Researcher: The target is an archaeal MBL fold hydrolase: MVRWMRLTVINDNKANPPLLNDWGWSVLIETDKWVLLYDANTEPRVMEYNIKALNIDHGKIDAAFLSHYHADHYGGFRYIGEIKKGLVVYVPETDNTLGRWGLNPVVVSDPREILEDTITTGVMRGMGVNEHSLIIKLNGYGSVIVVGCSHPGIDNIVKRGYGLFGDVYLVVGGFHGPTRQQLDSVAKYSRYVCPAHCSGDEARHYVSTRYPGKYCDVRTGSILNLPITGLTQNSP

The starting minibinder is: MTREEQLRLLEALEIAFQPAMLKPKETLNRIADANPGDPEIQERVREAQRRITEVETAVTREMQAIERALQ

A model of the two together, with the target as the first chain:
């Protein structure tokens, strides 16, 4: 059972000097059972710089996950393919790009366990995009949901997570310029709500002011240690 | 211009398109926030955001079709 995890935001649209950043998304997820790289941002050089500056040991990465095939989520896999040849990447559809970069893409269409206590939602289609999301059972607390851009709708993704594992402990990632109604729905089902990337500054502001006890602020270099104990809002 | 160069331009367009579609939605949210008790403004904001999403969907599908044709 996964008992704890550490989420390290390698890249977000919000800067944290001296780290570099892009319009893009990448999170390293470390647990007591496994280590997974969730998306790989836009530019390989930004991924390389930030991995080194954050002292990430790429040798410990067991698998990777690509939420959807947009360049701000897969572009940095070119660097990962150079330093971790043959790494399995769970992907929502067939595409030759990651294989050409030395990675091992594995298509997962349906909900499926991919690591201990960890499933993909399977592919959900929205706004013309095939996207899947990661759901991790945090023992004793509920589900942790990591999203890329939420093209299928962040509210629909959270409801699927709730239907699969019950209580949603935390949701983090890009909510794709969400509507207020979507944000209110997410806050209803989730203990913590961490809009990032393509959510935009207005979504961050709305959650932080309307649901201050649920809001977690994330940016490039942010570290979330879960379960959250007390008022730990870590700075980079 | 090579096919590879065209694919990279399409990737650059994809990245530029996302924040361009985000900003109008954010501006509409600020208008809605300023008028919480006005049901007509709330409805008009929702409709405009829905139409922005329809445009994003349509353009994304065309960009995917262009990408397939270049490969």
């Amino acid at each position: 059972m996964v008992r704890w995890m550490r989420l390290t935001v390698i890249n977000d649209n919000k800067a944290n000097p001296p780290l570099l950043n892009d319009w893009g998304w990448s999170v390293l997820i470390e647990t007591d059972k496994w280590v997974l790289l969730y998306d790989a941002n836009t530019e390989p050089r930004v991924m390389e710089y930030n991995i080194k500056a954050l002292n990430i040991d790429h040798g410990k990465i067991d698998a990777a996950f690509l939420s959807h095939y947009h360049a701000d989520h897969y572009g940095g896999f070119r660097y990962i393919g150079e330093i971790k040849k043959g790494l399995v990447v769970y992907v929502p559809e067939t595409d030759n790009t990651l294989g050409r970069w030395g990675l091992n893409p594995v298509v997962v269409s349906d909900p499926r366990e991919i690591l201990e206590d960890t499933i993909t939602t399977g592919v959900m289609r929205g706004m013309g995009v095939n996207e899947h999301s990661l759901i991790i059972k945090l023992n004793g607390y509920g589900s942790v949901i990591v999203v890329g851009c939420s093209h299928p709708g962040i509210d629909n993704i959270v409801k699927r997570g709730y239907g699969l594992f019950g209580d949603v402990y935390l949701v983090v990632g890009g909510f794709h310029g969400p509507t207020r109604q979507q944000l209110d729905s997410v806050a209803k089902y989730s203990r913590y709500v961490c809009p990032a990337h393509c959510s935009g500054d207005e979504a961050r502001h709305y959650v932080s002011t309307r649901y201050p006890g649920k809001y977690c602020d994330v940016r490039t270099g942010s570290i979330l240690n879960l379960p959250i104990t007390g008022l730990t809002q870590n700075s980079p | 211009m090579t096919r590879e160069e065209q694919l990279r331009l399409l990737e650059a367009l994809e990245i530029a398109f996302q924040p361009a579609m985000l900003k109008p939605k954010e501006t509409l949210n600020r208008i809605a926030d300023a008028n919480p008790g006005d049901p007509e403004i709330q409805e008009r904001v929702r409709e405009a955001q829905r139409r922005i999403t329809e445009v994003e969907t349509a353009v994304t599908r065309e960009m995917q079709a262009i990408e397939r044709a270049l490969q």

Modeller: All structures and binding changes here are computed predictions, not laboratory measurements.

Researcher: What happens with binder substitutions Gln18→Lys and Arg30→Lys in helix 1, plus Thr53→Asn and Thr60→Ala in helix 2?

Modeller: The variant ranks far worse. Originally, Gln18 hydrogen-bonds to target Trp23 and Asp72, Arg30 rests on target Glu202, and Thr53 on target Met127, which Thr60 only grazes. The variant has no reliable placement, so its new contacts are unknown.

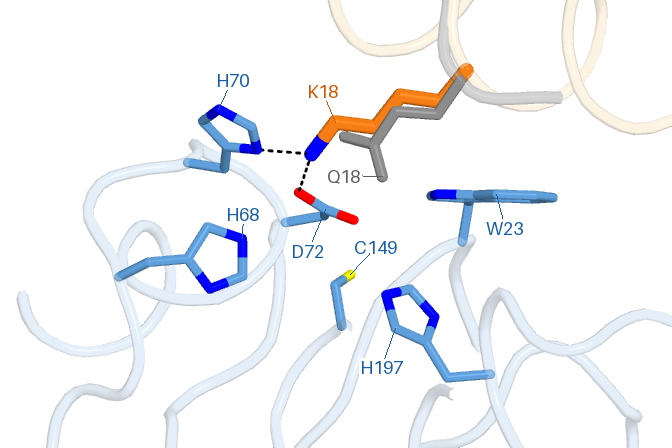
Gln18→Lys, with the old side chain gray, the new one orange, and target residues including Trp23 and Asp72 blue. Here and below, any dashes link polar atoms that lie close in one sampled model; the text goes by what most predictions agree on, which may be fewer bonds.

Researcher: And Glu14→Gln, Lys25→Arg, Glu26→Pro and Glu56→Val?

Modeller: Computed binding goes down sharply, leaving no trustworthy pose. Glu26 normally hydrogen-bonds to the target backbone at Asp201 and Glu202, and Glu56 to target His176. Proline and valine side chains cannot do this, and proline may distort helix 1, though neither substitution is tested alone.

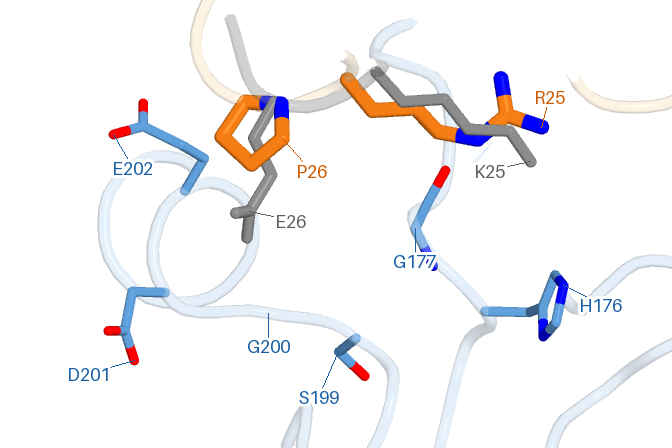
Glu26→Pro and Lys25→Arg, overlaid on the earlier pose, near target His176, Asp201 and Glu202.

Researcher: What about Ile15→Glu alone, in helix 1?

Modeller: It ranks far worse. Ile15 sits against target Trp23, Thr42 and Ala71, whereas the glutamate variant cannot be placed with confidence. A carboxylate probably pays to shed water against this largely nonpolar patch and gains little in return.

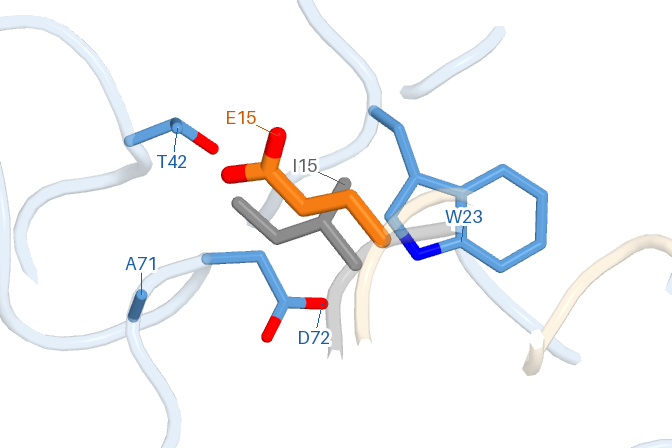
Ile15→Glu beside target Trp23, Thr42, Ala71 and Asp72.

Researcher: How do Lys25→Gln, Asn29→Asp, Arg30→Lys and Thr60→Tyr fare?

Modeller: They rank much worse, with no dependable complex. Apart from Arg30 against target Glu202, the original residues only brush the target, so the old contacts do little to explain the drop.

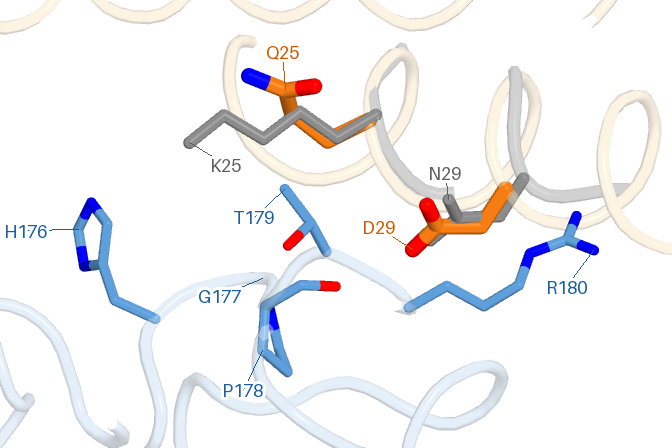
Asn29→Asp and Lys25→Gln, overlaid on the earlier pose, near target His176, Pro178 and Arg180.

Researcher: And Ile15→Arg, Gln18→His, Ala32→Glu and Asp33→Gln, all in helix 1?

Modeller: Computed binding is about unchanged, so the start remains the working design. Arg15 gives up target Trp23 but keeps Thr42 and Ala71 and forms a salt bridge with Glu43. His18 trades hydrogen bonds to target Trp23 and Asp72 for contact with His70. Glu32 gains a hydrogen bond to target Gln181, while Gln33 touches target Arg180 without aspartate's salt bridge. Gains and losses may cancel.

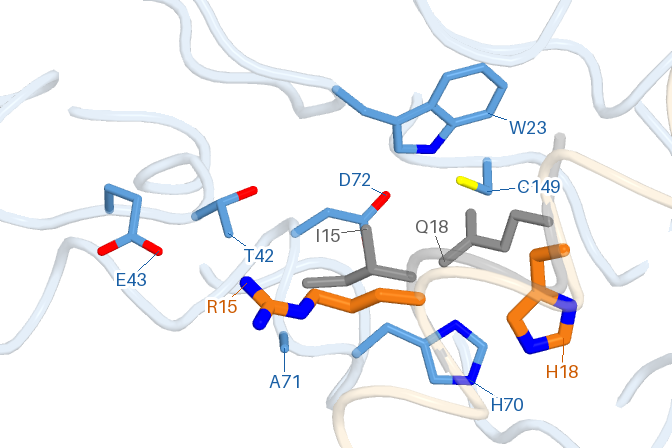
Ile15→Arg and Gln18→His among target Trp23, Glu43, His70 and Asp72.

Researcher: What does Pro19→Tyr do in helix 1?

Modeller: It ranks better and becomes the working design. Both residues lie against target Trp23, but tyrosine offers more surface and restores a backbone amide hydrogen, either of which might help. Elsewhere, binder Lys25 gains a hydrogen bond to the backbone of target His176, while binder Gln18 loses its bond to Trp23.

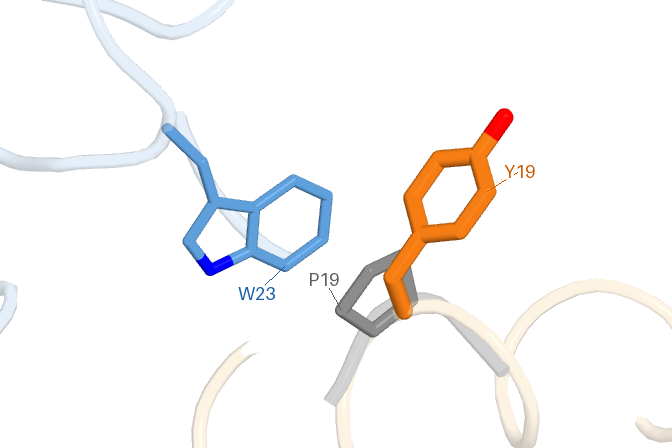
Pro19→Tyr beside target Trp23.

Researcher: From there, what about Glu14→Arg, Ile15→Leu, Glu26→Gln and Thr57→Glu?

Modeller: Computed binding goes down steeply, and the pose becomes uncertain. In the working design, Ile15 fits against target Trp23, Ala71 and Asp72, and Thr57 against target Met127. Leucine's different branching or a charge beside methionine could be unfavorable, but the effects cannot be separated.

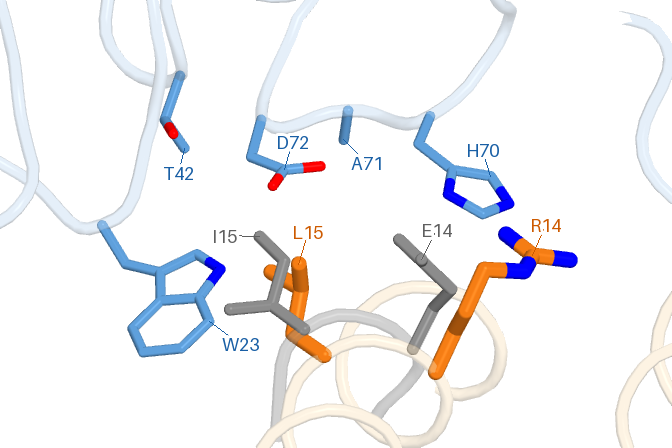
Ile15→Leu and Glu14→Arg near target Trp23, His70 and Ala71.

Researcher: And Tyr19→Met, with Gln71→Arg at the binder's end?

Modeller: Computed binding goes up, and both are carried forward. Met19 keeps the contact with target Trp23, which binder Leu22 now also touches. Flexible methionine may fit the indole ring more easily. Gln71 has no steady partner, and Arg71 lies near the similarly charged target Arg100, which is no obvious benefit, but neither substitution can take sole credit.

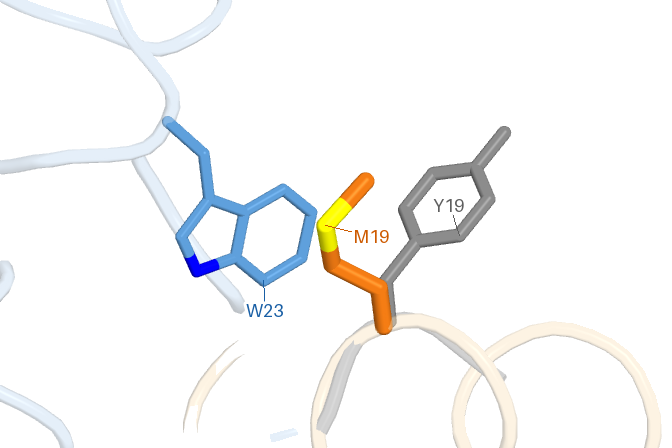
Tyr19→Met beside target Trp23.

Researcher: What follows from Met19→Lys and Asp33→Leu?

Modeller: The pair ranks far worse, with no credible placement. Lysine brings a charge to where Met19 meets target Trp23, and leucine cannot keep Asp33's salt bridge with target Arg180. Either mismatch could be responsible.

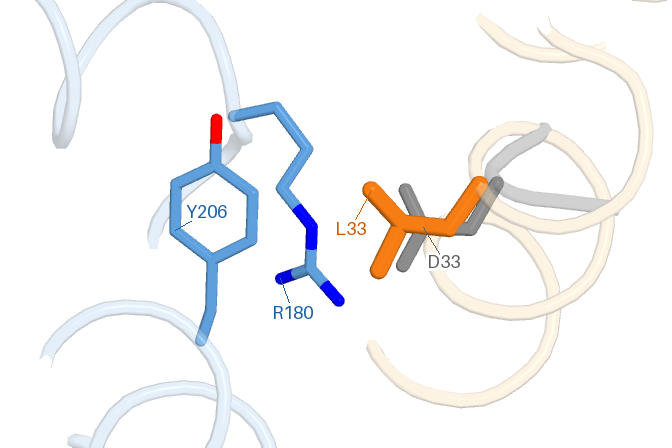
Asp33→Leu, overlaid on the earlier pose, near target Arg180 and Tyr206.

Researcher: How about Lys25→Phe, Asn29→Gln, Arg30→Lys and Gln64→Arg?

Modeller: Computed binding goes down a long way. Lys25, Asn29 and Gln64 hydrogen-bond to the target backbone at His176, Pro178 and Gly128, respectively. Such bonds depend on reach, and a phenylalanine side chain cannot make them, but without a reliable new pose this explanation is tentative.

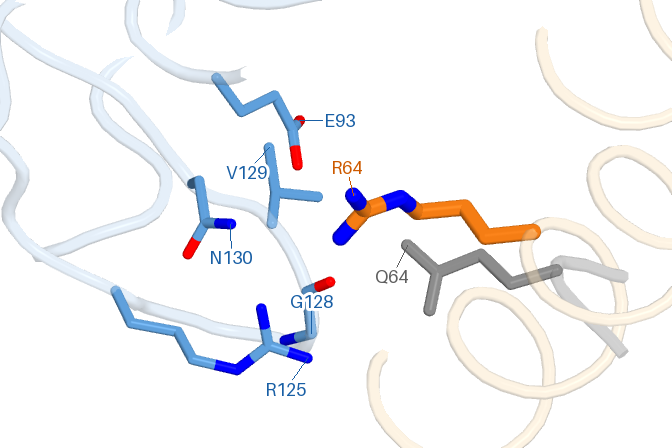
Gln64→Arg, overlaid on the earlier pose, near target Glu93, Arg125 and Gly128.

Researcher: And Glu14→Gln and Gln18→Glu in helix 1, with Thr60→Asn and Gln64→Arg in helix 2?

Modeller: This variant ranks better, and all four enter the working design. Gln14 hydrogen-bonds to target His70, which Glu14 only skims. Glu18 adds hydrogen bonds to its existing target neighbors Trp23 and His176, despite the nearby negative Asp72. Asn60 keeps threonine's contact with target Gly128 and bonds to the backbone of Met127.

Arg64 exchanges a backbone hydrogen bond for contact with target Tyr69 and salt bridges with Glu93 and Asp95, and binder Arg68 also pairs with Glu93. Positive charge plausibly suits this acidic patch, though the gain belongs to the whole set, and the previous variant also carries Arg64.

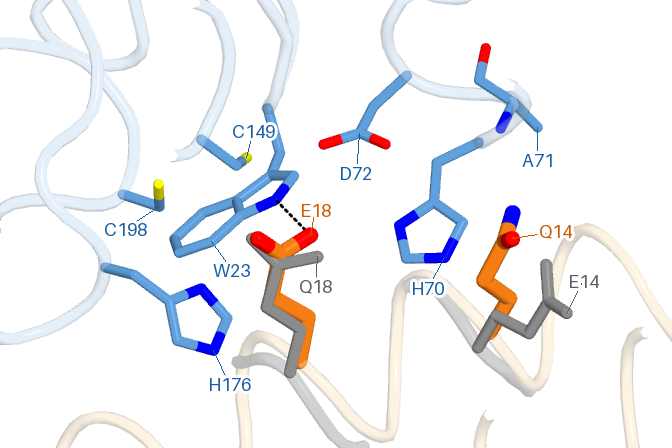
Gln18→Glu and Glu14→Gln among target Trp23, His70, Asp72 and His176.

Researcher: What about Gln14→Trp, Ile15→Glu, Leu22→Gln and Arg30→Asn?

Modeller: They rank far worse, and no convincing complex emerges. Ile15 and Leu22 both lean on target Trp23, so polar replacements probably erode that hydrophobic cluster. Gln14's hydrogen bond to target His70 is also at risk.

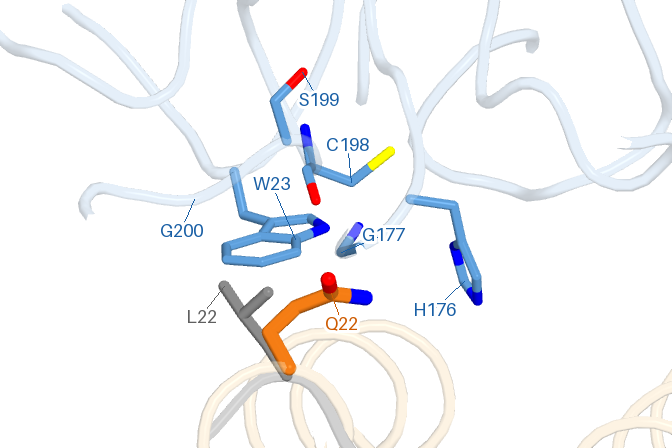
Leu22→Gln near target Trp23, His176 and Gly200.

Researcher: And Ile15→Met, Glu18→His, Asp33→Tyr and Glu56→Ser?

Modeller: Computed binding goes down heavily, with the placement unresolved. Three carboxylates disappear: Glu18 and Glu56, which hydrogen-bond to target His176, and Asp33, which pairs with target Arg180. Losing them together may be too costly.

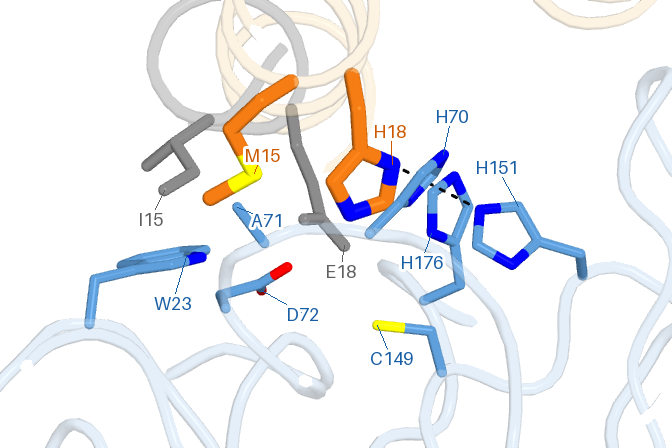
Glu18→His and Ile15→Met near target Trp23, Asp72 and His176.

Researcher: How do Gln14→His, Ile15→Val, Glu26→Met and Asp33→Tyr compare?

Modeller: They rank far worse. His14 touches target His70 without the hydrogen bond. The smaller Val15 keeps target Asp72 but loses Trp23 and Ala71, and Met26 forfeits the backbone bonds to target Asp201 and Glu202. Tyr33 replaces a salt bridge with packing against target Arg180, Leu183, Glu202 and Tyr206 and a backbone bond to Pro178. That broad contact apparently cannot offset the losses, which include binder Glu18 leaving Trp23.

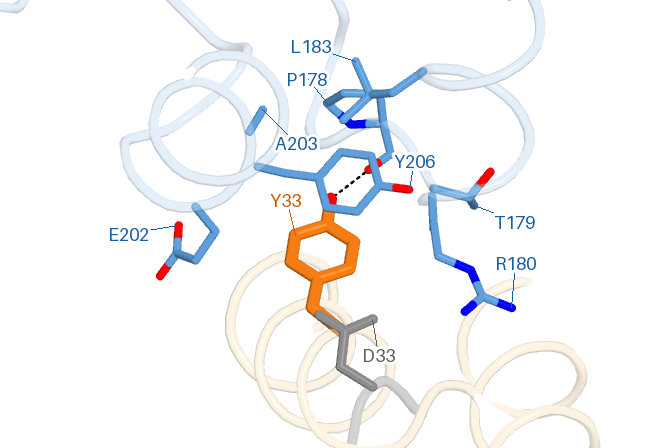
Asp33→Tyr among target Pro178, Arg180, Leu183, Glu202 and Tyr206.

Researcher: What does Glu67→Lys do alone, in helix 2?

Modeller: It ranks about the same and is not kept. Glu67 sits near the negative target Asp95, whereas lysine hydrogen-bonds to target Tyr74. Losses elsewhere, including binder Arg64's contact with target Tyr69, may balance any relief from repulsion.

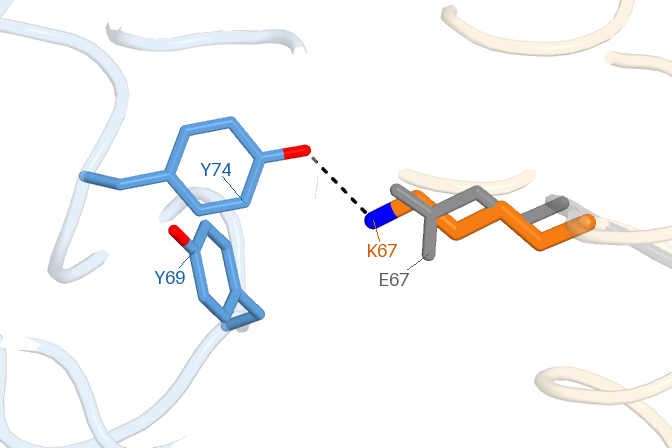
Glu67→Lys beside target Tyr69 and Tyr74.

Researcher: And Arg8→Glu, Ile15→Glu, Met19→Ala and Arg61→Gln?

Modeller: Computed binding goes down. Replacing Arg8 and Arg61 removes like charges near target Arg78 and Arg125; Glu8 finds no steady partner, and Gln61 touches target Gly128. Glu15 and Ala19 still reach target Trp23 but offer less nonpolar surface, and binder Glu18 loses its hydrogen bond there. The poorer fit around Trp23 may outweigh the charge relief.

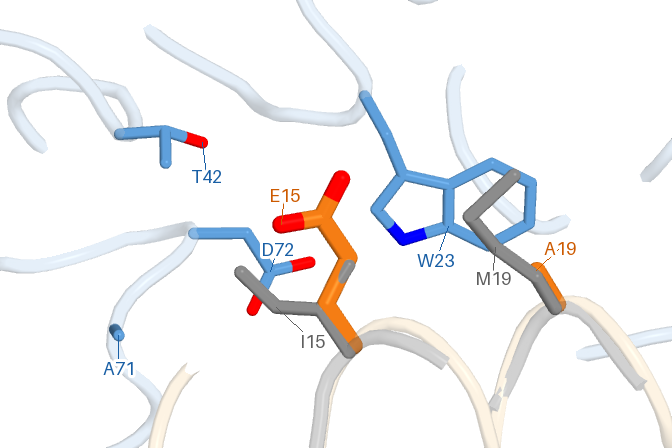
Ile15→Glu and Met19→Ala near target Trp23, Thr42 and Ala71.

Researcher: What about Glu18→Arg, Met19→Phe, Glu26→Asp and Arg61→Gln?

Modeller: That variant ranks much worse. Arg18 forms a salt bridge with target Asp72 and hydrogen bonds to His68 and His70, but abandons Trp23 and His176. Phe19 still meets target Trp23, while the shorter Asp26 loses the target backbone bonds at Asp201 and Glu202. The new charge pairing seems insufficient to replace these contacts.

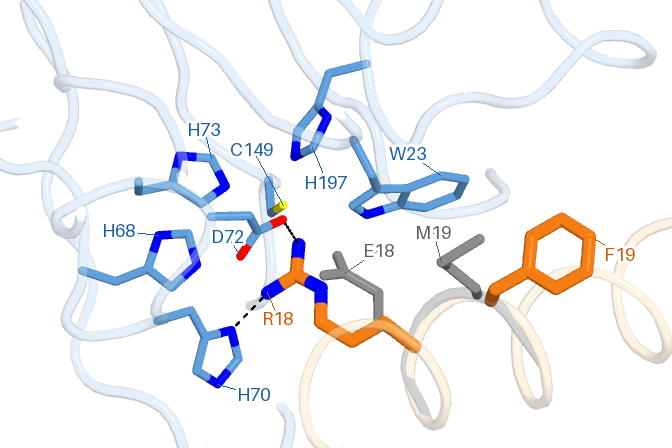
Glu18→Arg and Met19→Phe among target Trp23, His68, His70 and Asp72.

Researcher: Which design is best overall?

Modeller: The one combining Glu14→Gln, Gln18→Glu, Pro19→Met, Thr60→Asn, Gln64→Arg and Gln71→Arg. It ranks far better than the start, and its interface is predicted with confidence.

Its sequence is: MTREEQLRLLEALQIAFEMAMLKPKETLNRIADANPGDPEIQERVREAQRRITEVETAVNREMRAIERALR

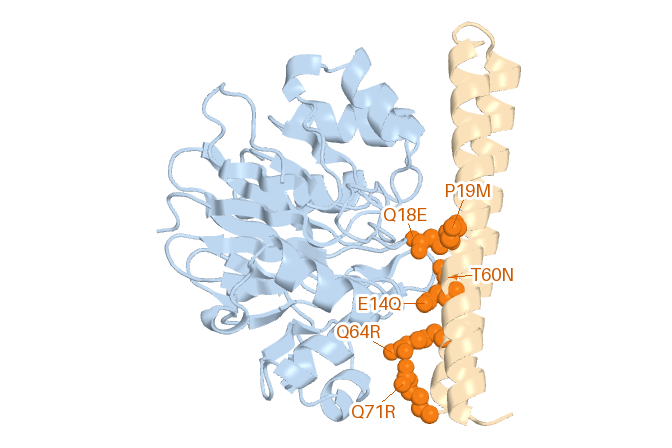
The final complex, with the target pale blue, the binder pale orange, and side chains that differ from the start as orange spheres.

Researcher: So what does this target want from a binder?

Modeller: The predictions favor nonpolar side chains around target Trp23, supplied by binder Ile15, Met19 and Leu22. Beside them they favor hydrogen-bonding groups: Gln14 for target His70, Glu18 for target Trp23 and His176, and Glu56 for His176 too. Further along helix 1, Lys25, Glu26 and Asn29 reach the target backbone, and Asp33 pairs with target Arg180. On helix 2, Thr53, Thr57 and Asn60 meet the target's Met127 loop, while Arg64 and Arg68 face its acidic patch around Glu93.

They disfavor glutamate at binder position 15 and proline at 19, the clearest lessons because single substitutions support them. Less certainly, since the evidence comes from combinations, they argue against lysine at 19, replacing Glu26, or giving up established hydrogen bonds for bulk or a new salt bridge. Removing a nearby like charge is not in itself enough to raise computed binding.